Point mutations in a minibinder against bacterial arsenate reductase

Target, bacterial arsenate reductase: MSGQVTIYHNPRCGKSRDTLKLIEDKGISPAIVEYLKEPPSAAELTRILGLLGKRPAEILRKKEAAEAGIDPAGLDDDALIRAMVANPIVIERPIVVTDTKAALGRPPESVLAIL

Starting minibinder: SPEAAYLRRKIARLEQGIADAARMMQDILARGGRSRRDKRSFRALRNVKGVDERNLHRAKVELARVLAQ

In silico complex, binder last:
Amino acid sequence: MSGQVTIYHNPRCGKSRDTLKLIEDKGISPAIVEYLKEPPSAAELTRILGLLGKRPAEILRKKEAAEAGIDPAGLDDDALIRAMVANPIVIERPIVVTDTKAALGRPPESVLAIL
Amino acid sequence: SPEAAYLRRKIARLEQGIADAARMMQDILARGGRSRRDKRSFRALRNVKGVDERNLHRAKVELARVLAQ
Repeated sequence: MSGQVTIYHNPRCGKSRDTLKLIEDKGISPAIVEYLKEPPSAAELTRILGLLGKRPAEILRKKEAAEAGIDPAGLDDDALIRAMVANPIVIERPIVVTDTKAALGRPPESVLAIL
Repeated sequence: SPEAAYLRRKIARLEQGIADAARMMQDILARGGRSRRDKRSFRALRNVKGVDERNLHRAKVELARVLAQ
């Protein structure tokens, strides 16, 4: 039995909306987290990055990070993760997470492999 | 109110971010960190802490406004 599917969602983002539609079209009712309002904890983002197989700089929105004063080259991964959860606008979206897998919905169809 | 609850959570996140940055800066100082990489890391942490402090101030002002309604 498949476990919980969660989408870290921004309703103002077209790729985030497209990704949500793909999940729903598969008959799945995901837990929707509007991460700008309810960001993941540092521990939770660390776990998600492990499932993605990515370092935090790889899911950093570069323009928004620059505006937030975040220099990823000057921060180790732990410090960068903590800066990202404090300033969640800098986190790339959407991210879809199951109990064992995660995918970035860029393109949205990438999430189908983990559903 | 939902507005006040959101702002209190945002304030708590910002306070944690400030504390984390300060702890990491202190860790660099405690190990004598004088390398070029240590200096860059210290500046990057100070910048993040400064942004969080400004955002914290704004959030506290907004919470005060919401609570006065």

Nothing here was measured in the lab; the structures and the effects on binding are all computed predictions.

1. Predicted affinity for the V51F mutant went up sharply. Val51, on the binder's second helix, had packed against target Ala68. Phe51 kept that contact and also reached target Asn87, so the larger ring probably covered surface that valine could not. This mutant became the reference.

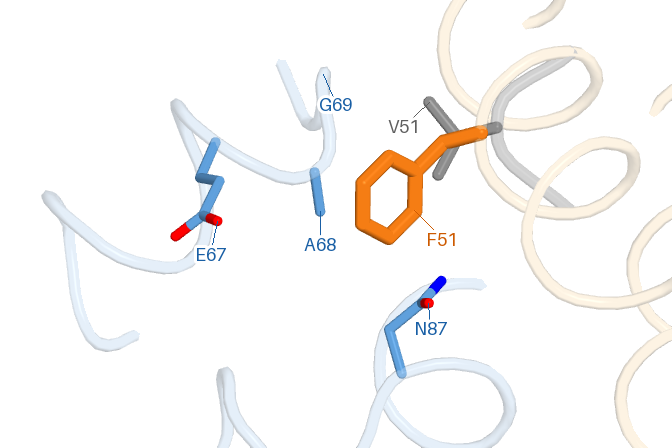
V51F near target Glu67, Ala68, Gly69 and Asn87, with the old side chain in gray, the new one in orange and target residues in blue. The close-ups each come from a single predicted structure, whose polar contacts are dashed; some don't hold up in repeat predictions, and the text doesn't count them.

2. Outcome of A44S: a large predicted destabilization of the complex. Ser44, on the second helix, lay against target Gly74 and Leu75 just as alanine had, while binder Val48 lost touch with target Ala83. The hydroxyl made no hydrogen bond here, and covering a polar group without giving it a partner tends to be costly. The reference kept Ala44.

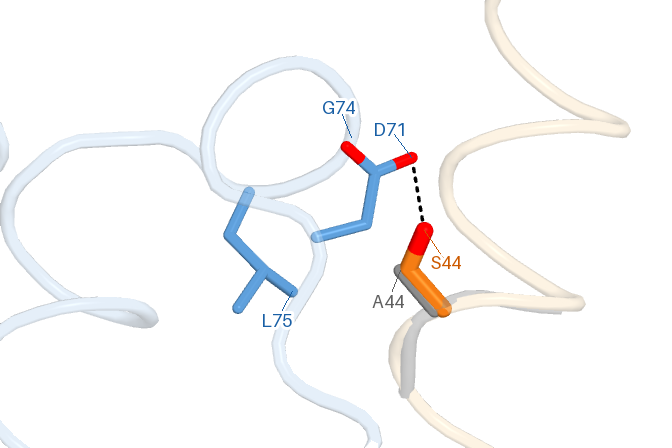
A44S with target Asp71, Gly74 and Leu75.

3. Provided N47R was present, the binder's modelled hold on the target tightened. Asn47, on the second helix, had only grazed target Ala68 and Gly69, whereas Arg47 packed against Gly69. No salt bridge appeared, so the likelier benefit was the long side chain lying across the exposed glycine. N47R joined V51F in the reference.

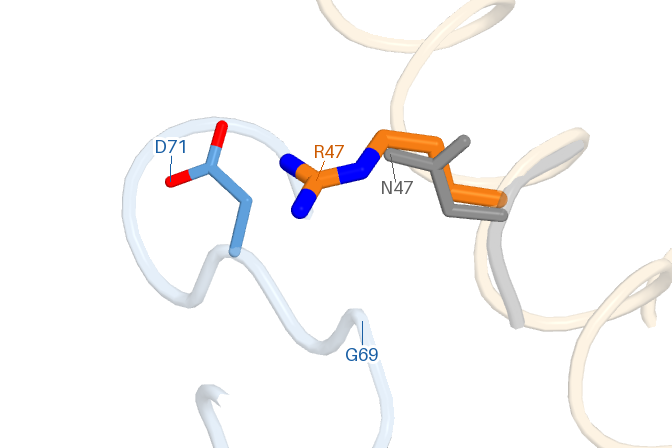
N47R with target Gly69 and Asp71.

4. Predicted binding with V48A and F51M worsened greatly, and the binder docked in a different pose. Binder position 48 left target Ile70 and Ala83 for Ala42, Ala43 and Thr46; position 51 left target Glu67, Ala68 and Asn87 for Ala42, Asp78 and Arg82. Trimming two hydrophobic side chains a helical turn apart may have removed what located the helix. Neither mutation was kept.

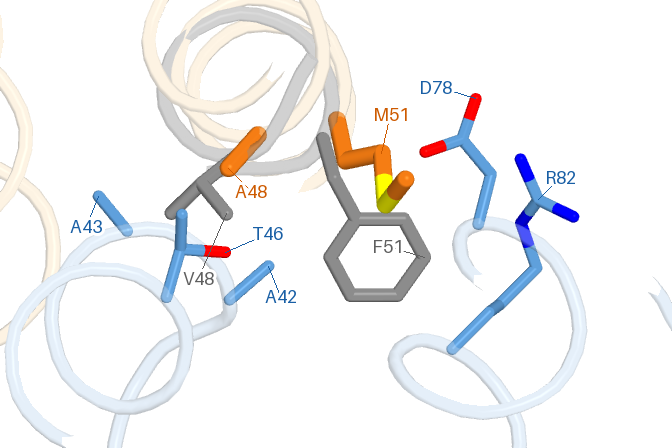
V48A and F51M with target Ala42, Ala43, Thr46, Asp78 and Arg82, the old binder superimposed on the new pose.

5. Per the model, G17F lowered affinity for the target drastically. Gly17, on the binder's first helix, had sat just within reach of target Ala86, and with phenylalanine there the complex could not be modelled reliably. The ring probably needed more room than the gap offered. Gly17 stayed.

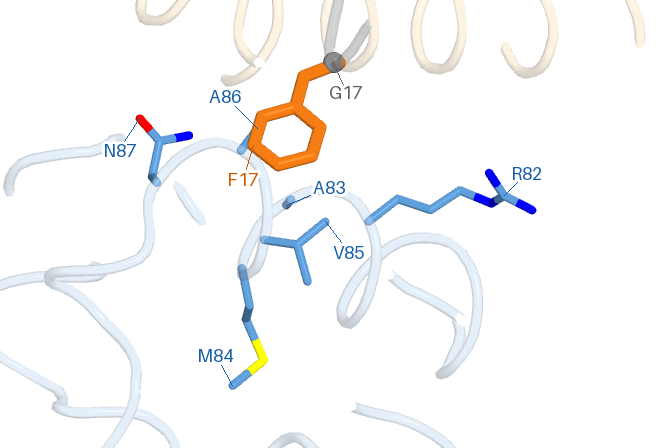
G17F superimposed on the earlier design's pose, with target Arg82 through Asn87.

6. If R47Y was made, the binder was expected to bind much worse. Arg47 had rested on target Gly69, but the tyrosine mutant found no dependable binding mode. With no new contacts to inspect, one can only guess that a rigid ring fitted less easily than a flexible, charged chain. The reference retained Arg47.

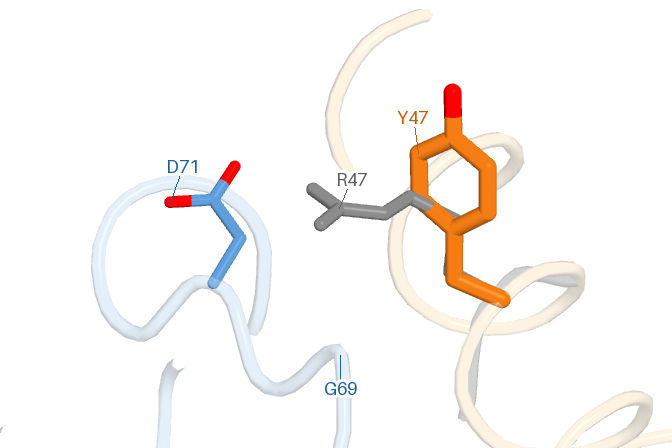
R47Y superimposed on the earlier design's pose, with target Gly69 and Asp71.

7. Predicted affinity for the S41G and A44S double mutant went up. Binder Ser41 had hydrogen-bonded to the backbone of target Gly74, and Gly41 merely brushed Gly74 and Leu75. Ser44, in place of an alanine resting on those same residues, now hydrogen-bonded to the backbone of target Gly69 and Asp71 and packed against Asp71 and Leu75. Binder Arg37 also engaged, bonding to the backbone of target Ala73 and Leu75 and lying on Gly74, while binder Arg40 and Val48 gave up some packing. Since A44S alone had hurt, removing the side chain at 41 may have let the helix settle where the hydroxyl could find partners. Both mutations entered the reference.

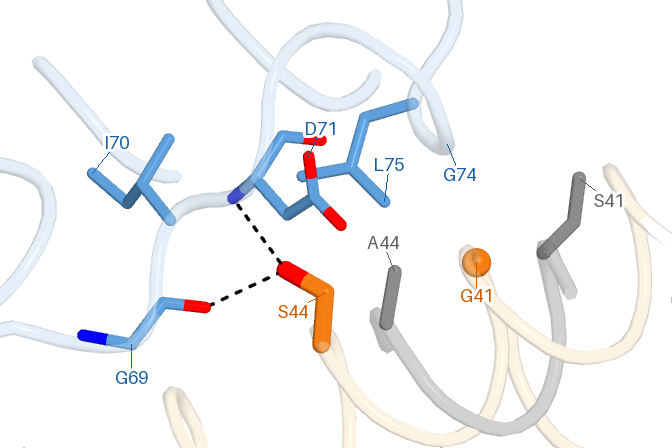
S41G and A44S with target Gly69, Ile70, Asp71, Gly74 and Leu75.

8. Outcome of G41S with D52Y: a predicted destabilization of the complex. Binder Ser41 regained its bond to the target Gly74 backbone. Tyr52, on the second helix, traded the aspartate's hydrogen bond to target Asn87 for one to the Ala83 backbone, plus packing on Ala86 and Asn87. Meanwhile binder Arg37 lost its packing on target Gly74 and its bond to Leu75, and binder Phe51 left target Asn87. Those losses may have outweighed the gains, though the cost could not be split between the mutations. The reference stood.

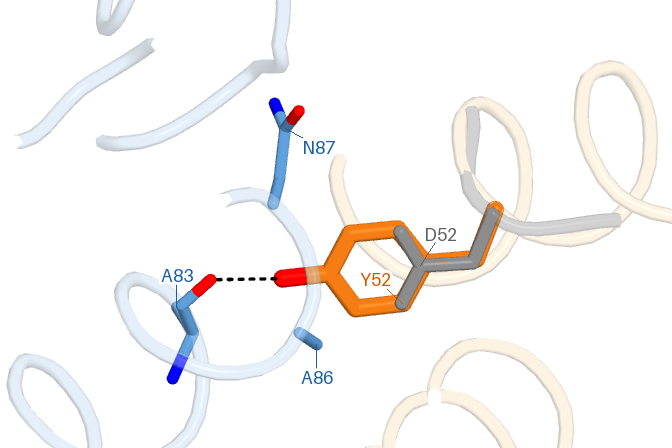
D52Y with target Ala83, Ala86 and Asn87.

9. With Y6T and R13E both present on the first helix, the binder's modelled hold loosened considerably. Tyr6 had packed on target Lys37, and Thr6 made no lasting contact. Arg13 had lain across target Pro39, Val85 and Ala86, whereas Glu13 bonded to the backbone of target Ala42 and formed a salt bridge with Arg82. The pose shifted, costing binder Arg37 and Ser44 some of their backbone bonds. The new charge pair may have pulled the binder out of position, but neither mutation was tested alone. Both were dropped.

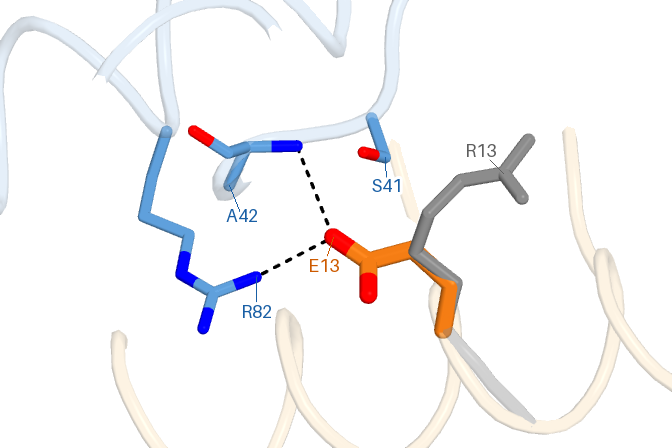
R13E with target Ser41, Ala42 and Arg82, the old binder superimposed on the new pose.

10. Predicted binding with Y6I held about level. Isoleucine only skimmed target Lys37, where tyrosine had packed against it, which suggested that this contact near the binder's N-terminus contributed little. Tyr6 remained in the reference.

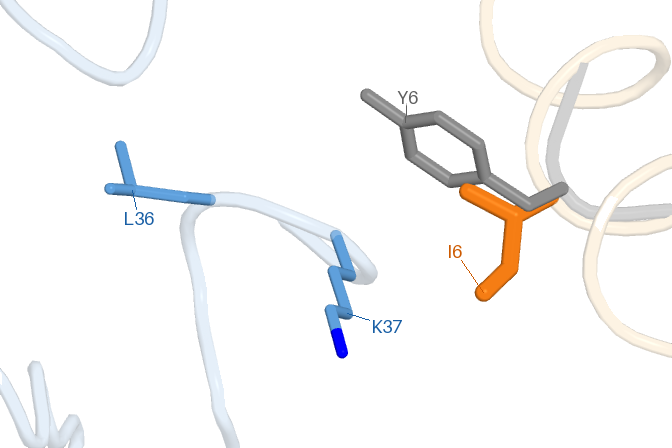
Y6I with target Leu36 and Lys37.

11. Per the model, R37E lowered affinity steeply. Binder Arg37 had bonded to the backbone of target Ala73 and Leu75 and packed on Gly74; Glu37 found no stable contact. Glutamate cannot donate hydrogen bonds to backbone carbonyls as arginine can, and it probably suited this acidic stretch of the target poorly. Binder Ser44 also lost its backbone bonds, pairing with the side chain of target Asp71 instead. Arg37 stayed.

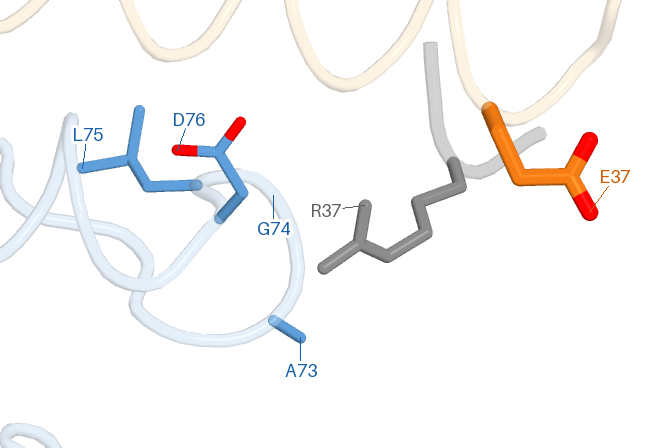
R37E with target Ala73, Gly74, Leu75 and Asp76.

12. If R40W was made, the binder was predicted to bind far worse. Arg40, on the second helix, had formed a salt bridge with target Asp71, and the tryptophan mutant could not be placed convincingly on the target. Losing the charge pair, adding a bulky ring, or both could have been responsible. The mutation was discarded.

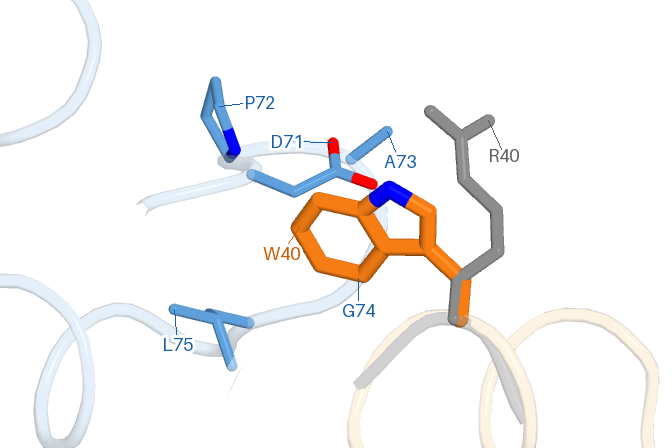
R40W superimposed on the earlier design's pose, with target Asp71 through Leu75.

13. Predicted affinity for the L14F mutant stayed about the same. Leucine and phenylalanine at this first-helix position both made only glancing contact with target Ala86 and Asn87, so the extra bulk apparently covered no useful surface. The reference kept Leu14.

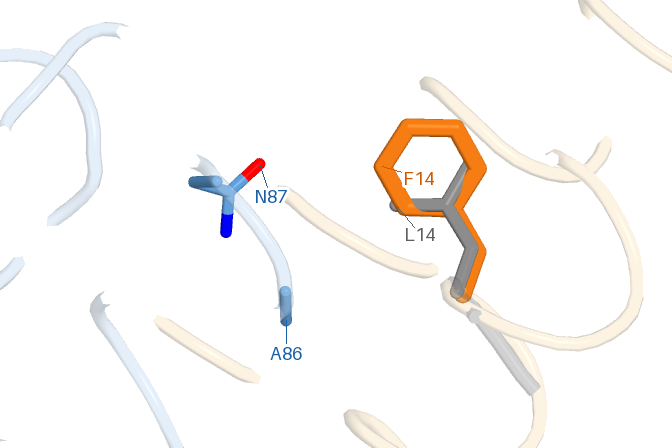
L14F with target Ala86 and Asn87.

14. Outcome of D20P with R37K: a severe predicted destabilization, with no trustworthy pose. Binder Asp20 had packed against target Arg82 and formed a salt bridge with it; proline removes that charge and tends to disrupt a helix. Lysine preserves the charge at binder position 37 but lacks the broad guanidinium group suited to bridging the backbone of target Ala73 and Leu75. Either could have done the damage, and neither was carried forward.

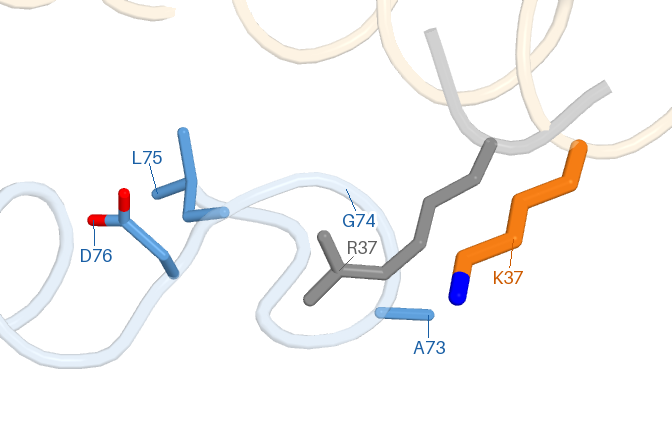
R37K with target Ala73, Gly74, Leu75 and Asp76.

15. With the reversions S44A and F51V in place, the binder's modelled hold loosened a great deal. Binder Ala44 returned to packing on target Gly74 and Leu75, without the serine's bonds to Gly69 and Asp71. Binder Val51 touched only target Ala68, where phenylalanine had also reached Glu67 and Asn87. Binder Arg37 lost its contacts with target Ala73 through Leu75 as well, suggesting that Gly41 was not enough to sustain that network. The reference was unchanged.

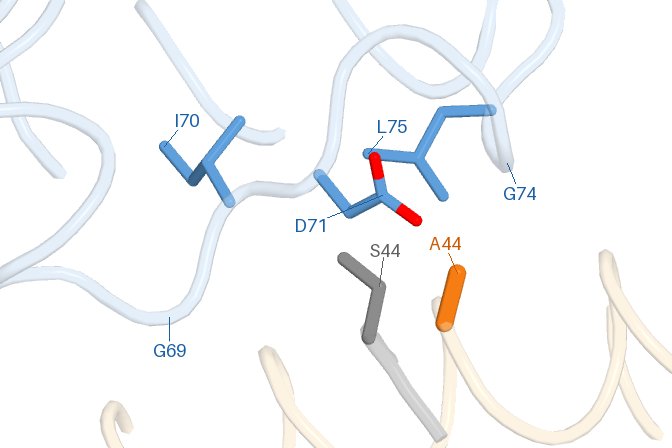
S44A with target Gly69, Ile70, Asp71, Gly74 and Leu75.

16. Predicted binding with R47K and V48Y worsened markedly, and no credible pose emerged. Binder Arg47 had packed on target Gly69, and binder Val48 on Gly69 and Ile70. Tyrosine may have been too large for the valine's niche, but the lysine's share of the loss was unknown. Both mutations were set aside.

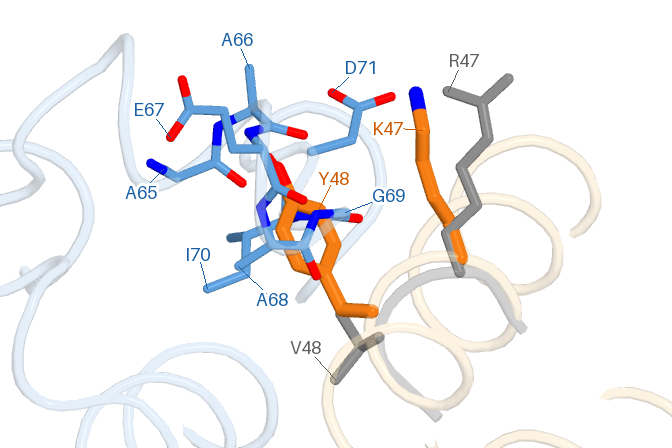
R47K and V48Y superimposed on the earlier design's pose, with target Ala65 through Asp71.

17. Per the model, Y6F with L45M lowered affinity. Binder Phe6 still packed on target Lys37, and Met45, on the second helix, still packed on target Leu75, so the contacts did not explain the drop. The earlier tolerance of Y6I hinted that methionine was the poorer fit, without establishing it. The reference kept Tyr6 and Leu45.

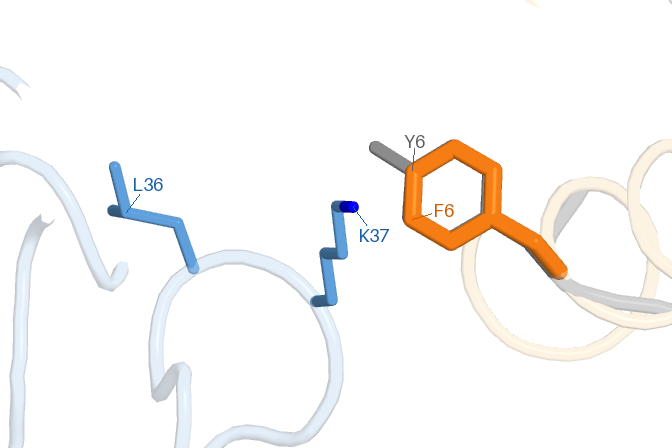
Y6F with target Leu36 and Lys37.

18. If F51I was made, the binder was expected to bind much worse. Binder Ile51 kept target Ala68 but lost Glu67 and Asn87, leaving the same footprint as the original valine. Hydrophobicity alone did not seem sufficient here; the reach and flat face of the ring probably mattered. Phe51 stayed.

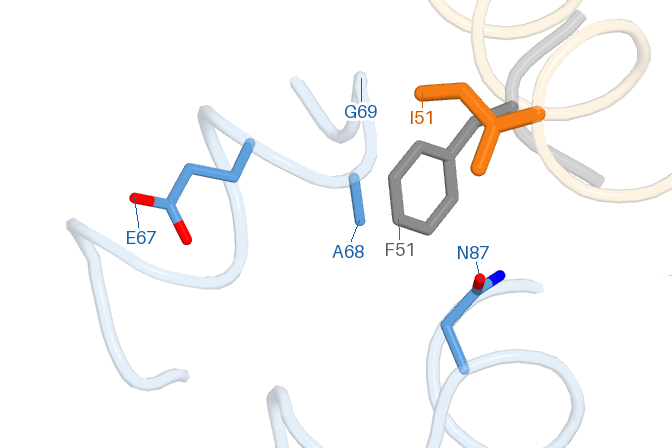
F51I with target Glu67, Ala68, Gly69 and Asn87.

19. Predicted affinity for the M24L and R37S double mutant went down sharply, and its pose was too uncertain to interpret. Met24, on the binder's first helix, had packed on target Ala79, and binder Arg37 had gripped target Ala73 through Leu75. Serine is probably too short to span that stretch, consistent with the poor showing of every mutant lacking Arg37, although M24L may also have contributed. Neither was adopted.

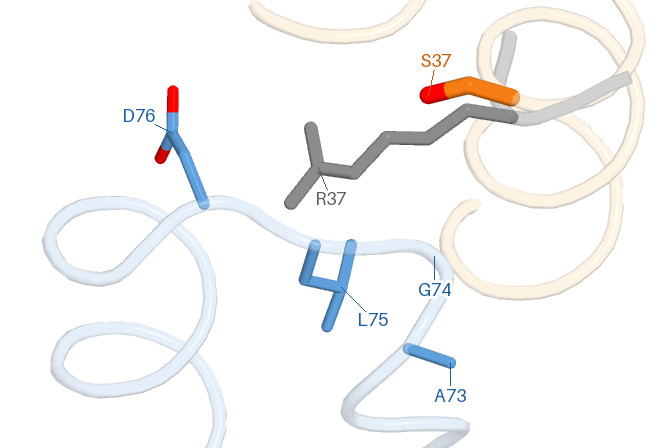
R37S with target Ala73, Gly74, Leu75 and Asp76.

The best design overall was mutant 7, carrying S41G, A44S, N47R and F at position 51 from V51F. It had a confidently modelled interface and was predicted to bind far better than the starting minibinder.

Its sequence: SPEAAYLRRKIARLEQGIADAARMMQDILARGGRSRRDKRGFRSLRRVKGFDERNLHRAKVELARVLAQ

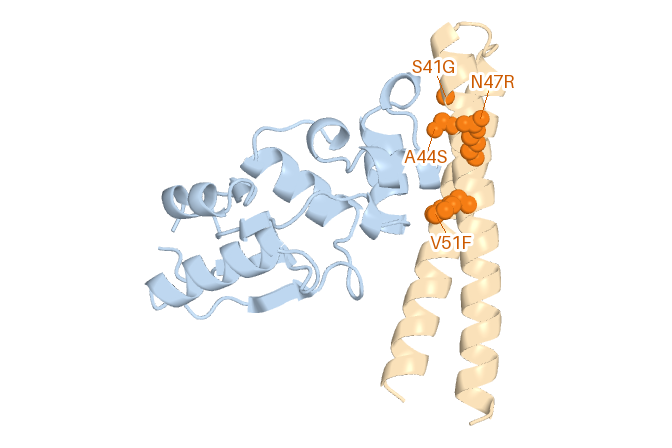
The final complex, with the target in pale blue, the binder in pale orange and the side chains that differ from the start as orange spheres.

For this target, the predictions favored a second helix that read the exposed backbone of the loop from target Gly69 to Leu75. On the binder, that meant Arg37 and Ser44 supplying hydrogen bonds, with Ser44 helping when introduced together with Gly41. It also meant Arg40 pairing with target Asp71 and Arg47 lying over target Gly69. Beside these polar contacts, the predictions favored binder Phe51 spanning target Glu67, Ala68 and Asn87, the clearest single gain. The best design also kept Val48 on target Ile70, Leu45 on target Leu75 and Asp52 bonded to target Asn87, though those three were only changed alongside other mutations.

On the binder's first helix, the predictions favored leaving glycine at 17. Arg13 across target Pro39, Val85 and Ala86, Asp20 against target Arg82 and Met24 on target Ala79 looked worth keeping, again on evidence from double mutants. Binder positions 6 and 14 each tolerated a different hydrophobic residue. The changes to avoid, by these predictions, were aromatic rings at binder positions 17, 40 and 47, a negative charge at 37, a branched aliphatic side chain at 51, and any polar group placed against the target loop without a hydrogen-bond partner.